Q: What is the target, and where does the binder sit on it?

A: The target is a FecR family protein from an unclassified Sulfuricurvum, possibly a single domain of it. The binder, an antibody Fv, is modelled against a patch of strands and adjoining loops. All structures and effects on binding described here are computed predictions, not laboratory measurements.

Q: Here are the sequences, with each chain numbered sequentially rather than by an antibody scheme.

Target: MIWKVFALVLTLALSAQAQESVAFIKSLKGDVSIKRENTIHPAKKGEKLFSHDVIQTEEKGGTGLSFNDGTRISVGSKSILEIDDYLFAPSQKAFRFDLSLHKGSAVFESGRIGKLAPEKVSFKVPQGVVGIRGTKFVVEVE

Starting design: VH: QVQLQESGPGLVKPSQTLSLTCSFSGFSPAKDNIDVGWIRQPSGKGLEWLAYISSVDNEYYNPSLKSRLTISKDTSKNQVSLKITSVTAADTAVYFCARGKPLGFYYWGQGTLVTVSS VL: DIQMTQSTSSLSASVGDRVTITCRASQRLSGFLAWYQQKPGKAVKLLIYYASILHSGVPSRFSGSGSGTDYTLTISSLQQEDFATYFCQQTLTPPFTFGQGTKLEIK

The two are predicted to dock like this:
């Protein structure tokens, strides 16, 4: 009897350690891949995304991402976008939103983090950091 | 700006456990989301990747040394440690910690020499 | 494990030369390849990541190219400070293996 209760508690604790997703793929066009830790796989519509994921689009590829805070990011062709870090915890007043566009182009459309704490959004490119430029802006890297 | 500094014993006797620490003198709240790897280089030789620990505490080890390696993170001390058990002379090397993944190791420490000698 | 091969272990050149260093992977990398520079007694520096993207602060005379299994690092006009050992690394999947290194020496 006591072992069954202990086993149930252990199961819940293991489930609570699962990493929470930060975004999902809302739309896809052409060849898009996700590199997650030690694997790379083709992206799927509705696929959950996590911190440290790298989104790779080919010549005719493109994808629309929807983040937990309502931020939308459209990733253009020939692009490499990294989700460096993300936290949306408004009840604890804790926000982090770090992105890197290593190559290509993206369109950033602000959600709640960008409206509540724009200083917590860092959009990096190889040449530097792009801050929030209003509610919608384009970032390009040659 | 995050800086990495390795700390180690300098000299270790064969069969003992080598303990290494990587300290960060970072000024960013993101220090709790640190991905860290360990790389070593024997004198006059190439670089060998040993292990890394991800920001979500997933641990990855070089299979050739996996049973001997333990990587751990202490976020309260802003440190990452590597232990190598049952060392031999073949473990004599400069040991580096580095931050980065998945695109490469963007920032490296200066390295610390560890000599395994009787 | 993905093996990384730098077929040239050392290379002699003069200031002003164009230098090309090659690296071959045992499997396709999908561009997940980095280049590093190491000088004696110094920390290793990242030069190029994702095969062709220049890391911040790296001089523009460095460039990377390649795809699939074959990659190159090019120095367009060699400077005195570029004499060093250069390593490639695959960044696709653990173990994140390095090439053996190519030492670039003054002629």
């Amino acid at each position: 009897m006591i072992w069954k209760v202990f086993a149930l508690v252990l199961t819940l604790a293991l489930s609570a350690q699962a990493q929470e997703s930060v975004a999902f793929i809302k739309s896809l066009k052409g060849d898009v891949s996700i590199k997650r830790e030690n694997t790379i796989h083709p992206a799927k519509k509705g696929e959950k995304l996590f911190s440290h994921d790298v989104i790779q689009t080919e010549e005719k590829g493109g994808t629309g991402l929807s983040f937990n805070d309502g931020t939308r990011i459209s990733v253009g062709s020939k692009s490499i976008l990294e989700i460096d870090d993300y936290l949306f915890a408004p009840s604890q007043k804790a926000f982090r939103f770090d992105l890197s566009l290593h190559k290509g182009s993206a369109v950033f459309e602000s959600g709640r983090i960008g409206k509540l704490a724009p200083e917590k959004v860092s959009f990096k490119v190889p040449q530097g950091v792009v801050g929030i430029r209003g509610t919608k802006f384009v970032v390009e890297v040659e | 700006q995050v800086q990495l500094q390795e700390s180690g014993p300098g000299l270790v006797k064969p069969s003992q456990t080598l303990s290494l620490t990587c300290s960060f003198s970072g000024f960013s709240p993101a220090k709790d989301n640190i991905d860290v790897g360990w790389i070593r280089q024997p004198s006059g030789k190439g670089l060998e990747w040993l292990a890394y620990i991800s920001s979500v505490d997933n641990e990855y080890y070089n299979p050739s040394l996996k049973s001997r390696l333990t990587i751990s993170k202490d976020t309260s001390k802003n440190q990452v440690s590597l232990k190598i058990t049952s060392v031999t002379a073949a473990d004599t090397a400069v040991y580096f910690c580095a931050r980065g993944k998945p695109l490469g190791f963007y920032y490296w420490g200066q390295g610390t020499l560890v000599t395994v000698s009787s | 494990d993905i093996q990384m091969t730098q077929s040239t272990s050392s290379l002699s050149a003069s200031v002003g030369d164009r230098v090309t260093i090659t690296c071959r992977a045992s499997q396709r990398l999908s561009g997940f390849l980095a280049w590093y520079q190491q000088k004696p007694g110094k920390a290793v520096k990242l030069l190029i990541y994702y095969a062709s993207i220049l890391h911040s602060g790296v001089p523009s005379r460095f460039s990377g190219s390649g795809s699939g299994t074959d990659y190159t690092l090019t120095i367009s006009s060699l400077q005195q400070e570029d004499f060093a050992t250069y390593f490639c690394q695959q960044t696709l999947t653990p173990p994140f293996t390095f090439g053996q290194g190519t030492k670039l020496e003054i002629k």

Light-chain Y49, a framework residue, lies against target H102 and hydrogen-bonds to it. Does Y49L favour binding or disfavour it?

A: It strongly disfavours it, by prediction, and the change is dropped. The mutant cannot be placed reliably on the target, so its contacts are unknown. Leucine has neither the hydroxyl nor the flat ring of tyrosine, and the target histidine probably needs one or both.

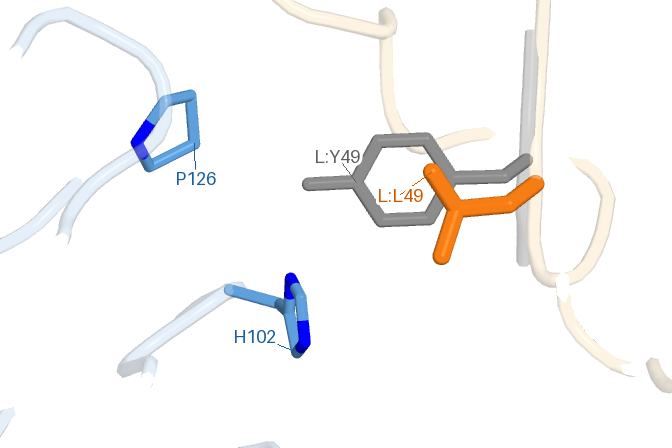
Light-chain Y49L is overlaid on the earlier pose near target H102 and P126, with the old side chain gray, the new one orange and target residues blue. In every panel, a dashed line is a polar contact in that particular model; the text follows the consensus of the predictions, so the two can differ.

Q: Light-chain F32 in CDR-L1 rests against target K35 and I40. Light-chain L92 in CDR-L3 also touches I40, and its backbone hydrogen-bonds to K35. What is the impact of F32D with L92Q on binding strength?

A: Predicted binding strength decreases sharply, with no dependable pose, so the starting design stays. Polar side chains plausibly make a poor cover for target I40 and the hydrocarbon stem of K35, even though aspartate could attract the lysine's charge. The two changes cannot be judged separately.

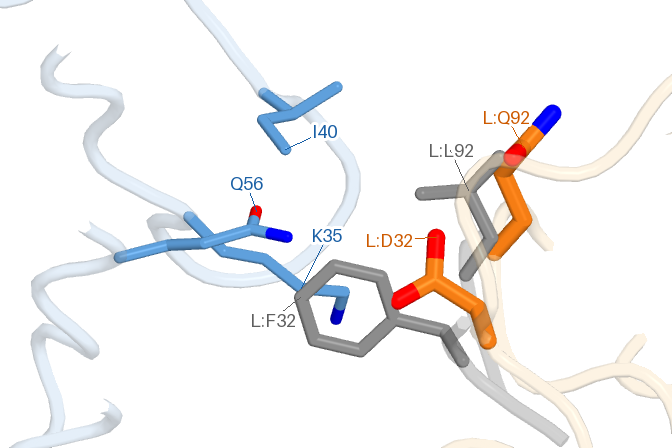
Light-chain F32D and L92Q are overlaid on the earlier pose near target K35, I40 and Q56.

Q: In CDR-L2, light-chain Y50 hydrogen-bonds to target Q56 and leans on I80, while light-chain L54 has no consistent contact. Does Y50R with L54W help or hurt?

A: It hurts badly in the prediction, leaving the binding position uncertain, and neither change is kept. A flexible, charged arginine may replace the ring over target I80 poorly, or the bulky tryptophan may disturb the loop.

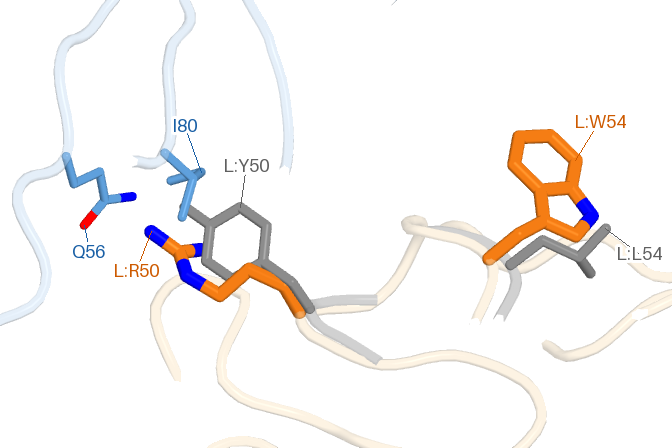
Light-chain Y50R and L54W are overlaid on the earlier pose near target Q56 and I80.

Q: Heavy-chain V56 in CDR-H2 touches target Q19, and light-chain Y49 still meets target H102. Does heavy-chain V56T with light-chain Y49N hurt binding?

A: Yes, it is predicted to hurt binding severely. No reliable pose emerges, and the starting design remains the best design so far. Both mutants lacking light-chain Y49 fare poorly, which casts suspicion on the loss of that tyrosine, although heavy-chain V56T may contribute.

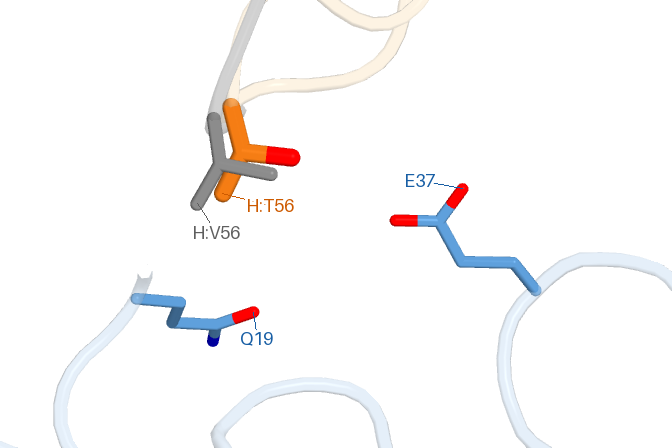
Heavy-chain V56T is shown with target Q19 and E37.

Q: Light-chain S30 in CDR-L1 hydrogen-bonds through its backbone to target Q56. Up, down or flat: how does S30R affect binding?

A: Up, by a large predicted margin, making this the best design so far. The arginine keeps the backbone bond, forms salt bridges with target D31 and E58, hydrogen-bonds to S33 and Q56, and lies along I40 and Q56. Its length and positive charge probably let it use an acidic patch beyond serine's reach.

Elsewhere, light-chain Y50 gains contact with target K103, and light-chain I53 with target P126. Hydrogen bonds from heavy-chain N33 to target D85 and from light-chain T93 to the backbone of target N38 disappear.

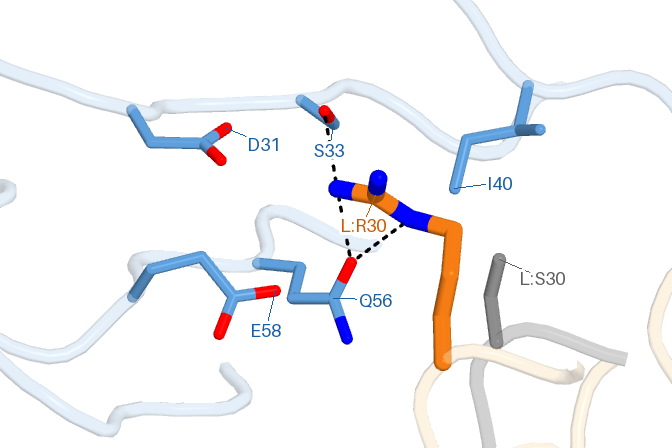
Light-chain S30R is shown with target D31, S33, I40, Q56 and E58.

Q: Heavy-chain N58 in CDR-H2 hydrogen-bonds to target E37, and light-chain R30 holds the network just described. Does heavy-chain N58L with light-chain R30S favour binding or disfavour it?

A: The prediction heavily disfavours it, so the S30R design stays. Giving up the arginine probably explains much of the drop. However, this mutant has no trustworthy pose, whereas the starting design has a defined interface with the same serine. That suggests leucine, which cannot hydrogen-bond to target E37 through its side chain, carries a cost too.

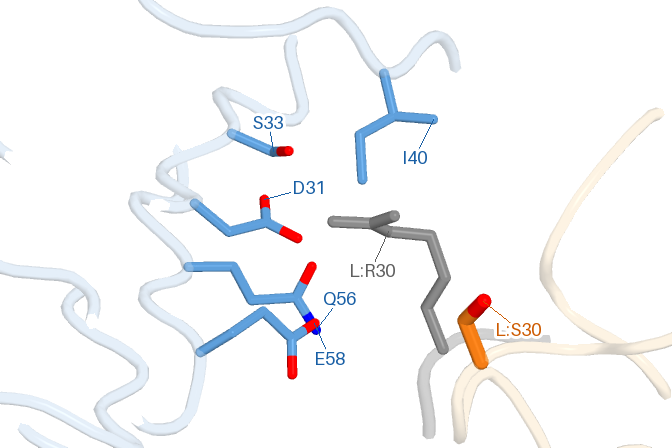
Light-chain R30S is overlaid on the earlier pose near target D31, S33, I40, Q56 and E58.

Q: Heavy-chain Y52 in CDR-H2 sits against target N38, while heavy-chain G100 in CDR-H3 makes no lasting contact. What do Y52F and G100K together do to binding strength?

A: Computed binding strength increases, and both changes are carried forward. Heavy-chain F52 has no consistent contact, heavy-chain K100 only grazes target E37, and heavy-chain P102 gains contact with target E82. The lysine may offer a favourable charge near E37 or reshape its loop, but the contacts do not clearly explain the gain, and neither change can take the credit alone.

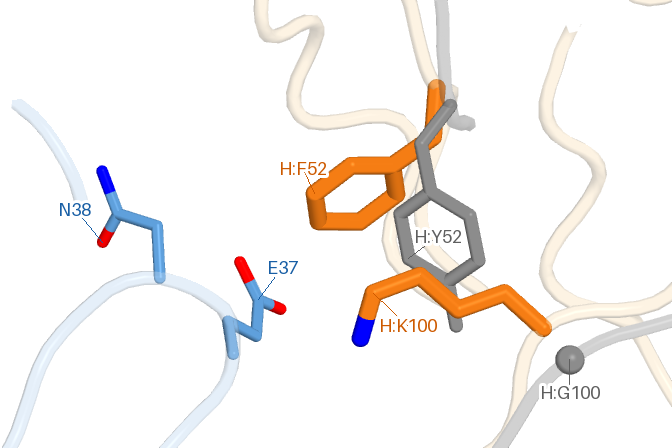
Heavy-chain Y52F and G100K are shown with target E37 and N38.

Q: In this design, light-chain R30 forms a salt bridge with target E58, hydrogen-bonds to S33 and Q56, and touches I40 and Q56. Does R30I help or hurt?

A: It hurts predicted binding, so arginine stays. Isoleucine merely brushes target I40 and Q56, and the position's polar contacts vanish. New hydrogen bonds from heavy-chain Y60 to the backbone of target E37 and from heavy-chain K100 to target N38 apparently do not compensate. With both serine and isoleucine trailing arginine, this position seems to reward reach and charge more than bulk alone.

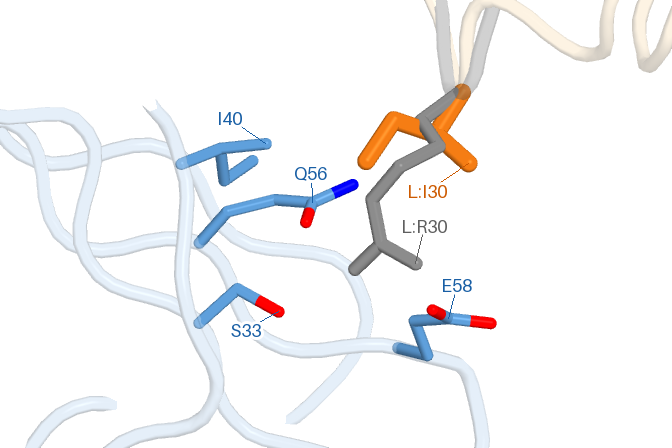
Light-chain R30I is shown with target S33, I40, Q56 and E58.

Q: Light-chain P94 in CDR-L3 rests on target N38. Does P94G hurt binding?

A: No, it is predicted to help, and this becomes the best design so far. The glycine makes a backbone-to-backbone hydrogen bond with target N38. Unlike proline, glycine has a backbone NH and considerable freedom to turn, either of which could allow that bond.

Heavy-chain N33 also regains its hydrogen bond to target D85, heavy-chain D35 bonds to target H52, and heavy-chain F52 meets target E37. Light-chain R30 loses touch with target I40.

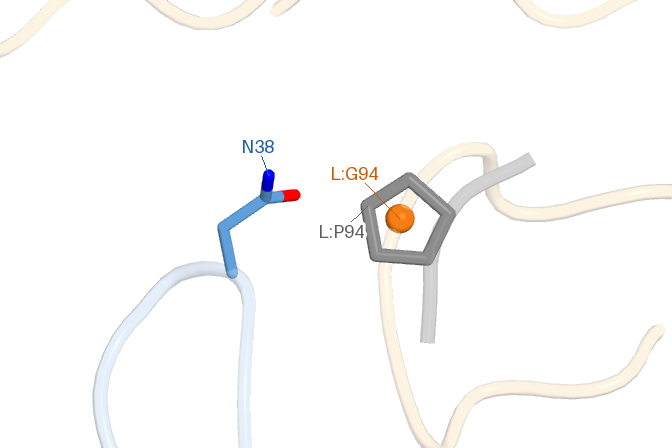
Light-chain P94G is shown with target N38.

Q: Light-chain F32 now lies against target K35, I40 and Q56. Does F32Y send binding up, down or leave it flat?

A: Flat, as modelled, so phenylalanine stays. Tyrosine keeps those contacts and adds a hydrogen bond to target Q56. Meanwhile, heavy-chain N33 loses its bonds to target H52 and D85, and heavy-chain D35 its bond to H52. The gain and losses may cancel, and either aromatic ring appears to suit this spot.

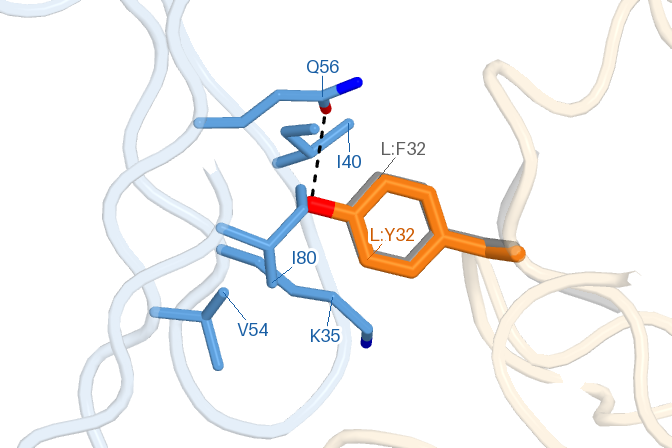
Light-chain F32Y is shown with target K35, I40, V54, Q56 and I80.

Q: Heavy-chain P29 in CDR-H1 has no regular target contact, and light-chain T93 in CDR-L3 only skims target N38 and T39. Does heavy-chain P29L with light-chain T93I favour binding or disfavour it?

A: Neither, it seems from the prediction, and the pair is not kept. The leucine also stays out of the interface, while the isoleucine settles against target T39. That contact may be worth little, or the changes may offset each other.

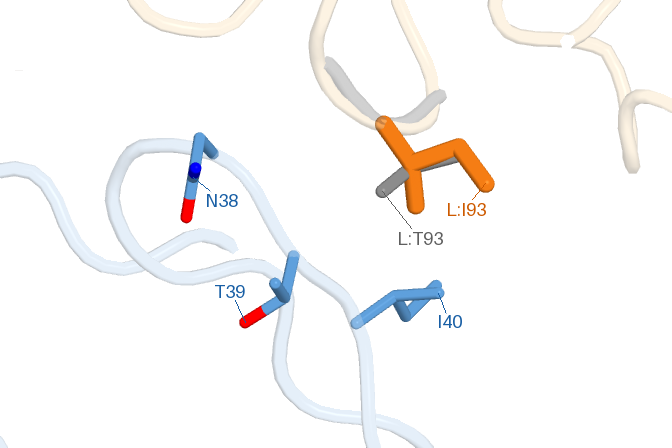
Light-chain T93I from the paired mutant is shown with target N38, T39 and I40.

Q: What is the impact of light-chain T93I alone, replacing the same threonine that skims target N38 and T39?

A: Predicted binding strength is essentially unaffected, so threonine stays. Isoleucine again meets target T39, and heavy-chain S55 gains a hydrogen bond to target H52. The closer contact seems to add little, which also suggests heavy-chain P29L is close to neutral.

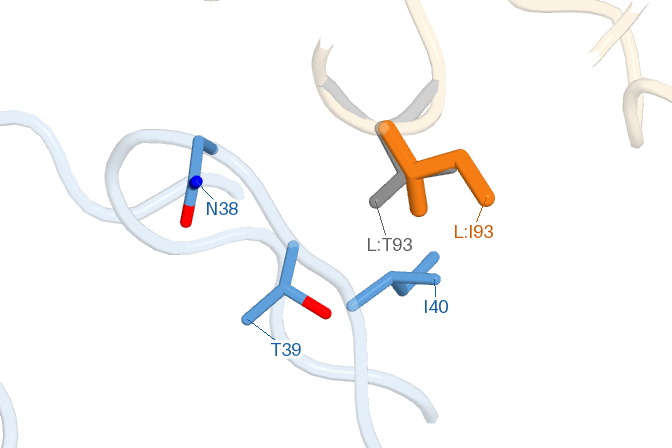
Light-chain T93I is shown with target N38, T39 and I40.

Q: Light-chain F96 in CDR-L3 presses against target N38. Does F96K help or hurt?

A: Neither, in the prediction, and it is not carried forward. The lysine hydrogen-bonds to target N38 but sits near the like charge of target K35. Heavy-chain S55 gains a hydrogen bond to target H52 as heavy-chain D35 loses its own, and heavy-chain F52 and N58 no longer rest against target E37. The new bonds may roughly balance the repulsion and lost contacts.

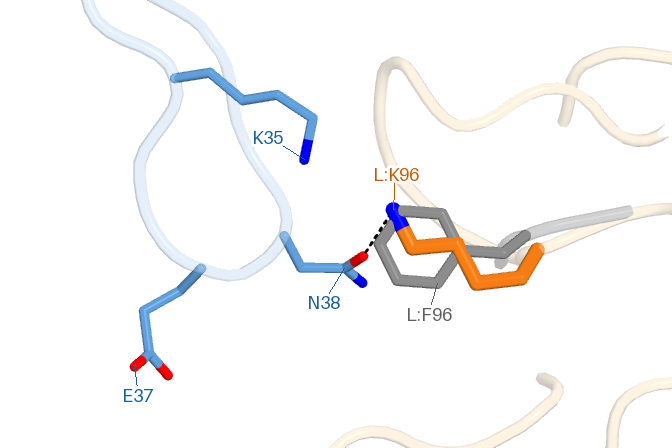
Light-chain F96K is shown with target K35, E37 and N38.

Q: Light-chain Y50 hydrogen-bonds to target Q56 and touches I80 and K103. Does Y50H hurt binding?

A: No, modelled binding is essentially unchanged, and tyrosine is retained. Histidine still covers target I80 and trades the Q56 bond for side-chain and backbone hydrogen bonds to K103. Heavy-chain D35 loses its bond to target H52. A ring with a polar group may be enough here, consistent with the poor showing of the mutant containing Y50R, though that one also carries L54W.

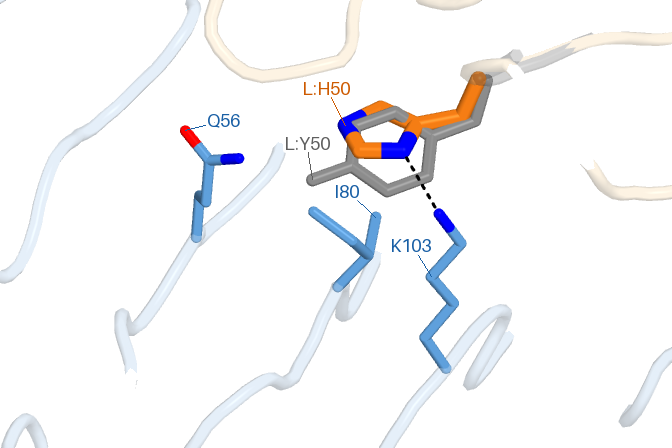
Light-chain Y50H is shown with target Q56, I80 and K103.

Q: Which design comes out best overall?

A: The one with heavy-chain Y52F and G100K and light-chain S30R and P94G. It is predicted to bind far better than the starting design, and its interface is modelled with confidence.

Final design: VH: QVQLQESGPGLVKPSQTLSLTCSFSGFSPAKDNIDVGWIRQPSGKGLEWLAFISSVDNEYYNPSLKSRLTISKDTSKNQVSLKITSVTAADTAVYFCARKKPLGFYYWGQGTLVTVSS VL: DIQMTQSTSSLSASVGDRVTITCRASQRLRGFLAWYQQKPGKAVKLLIYYASILHSGVPSRFSGSGSGTDYTLTISSLQQEDFATYFCQQTLTGPFTFGQGTKLEIK

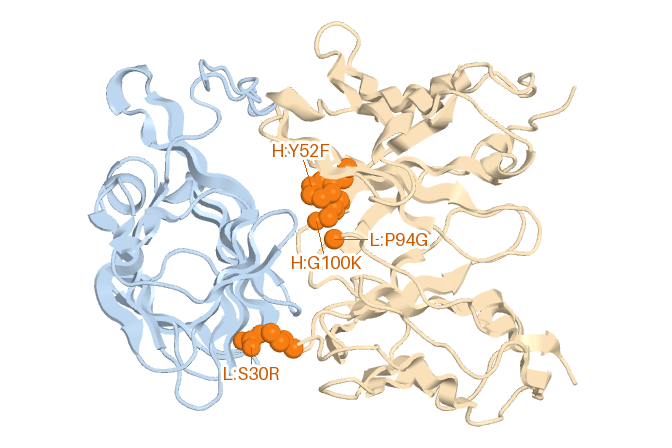
The final complex is shown with the target pale blue, the binder pale orange and the side chains that differ from the start as orange spheres.

Q: What does this target want from a binder?

A: The predictions most clearly favour arginine at light-chain 30, reaching target D31, E58, S33 and Q56, and tyrosine at light-chain 49 against target H102. They also favour glycine at light-chain 94, bonding to the backbone of target N38. Over target K35 and I40, they support phenylalanine or tyrosine at light-chain 32 alongside leucine at light-chain 92. Tyrosine or histidine serves at light-chain 50, over target I80.

On the heavy chain, they favour F52 and K100 as a pair. The best model also has heavy-chain S54, N58 and Y60 hydrogen-bonding to target E37, with heavy-chain P102 and L103 providing nonpolar contact at target V54 and H102.

The predictions argue against serine or isoleucine at light-chain 30, removing light-chain Y49, and making light-chain 32 and 92 polar together. Light-chain Y50R with L54W is also disfavoured, as is, less certainly, heavy-chain N58L. Light-chain 93 and 96 tolerate the changes tried, but an added contact there does not by itself improve predicted binding.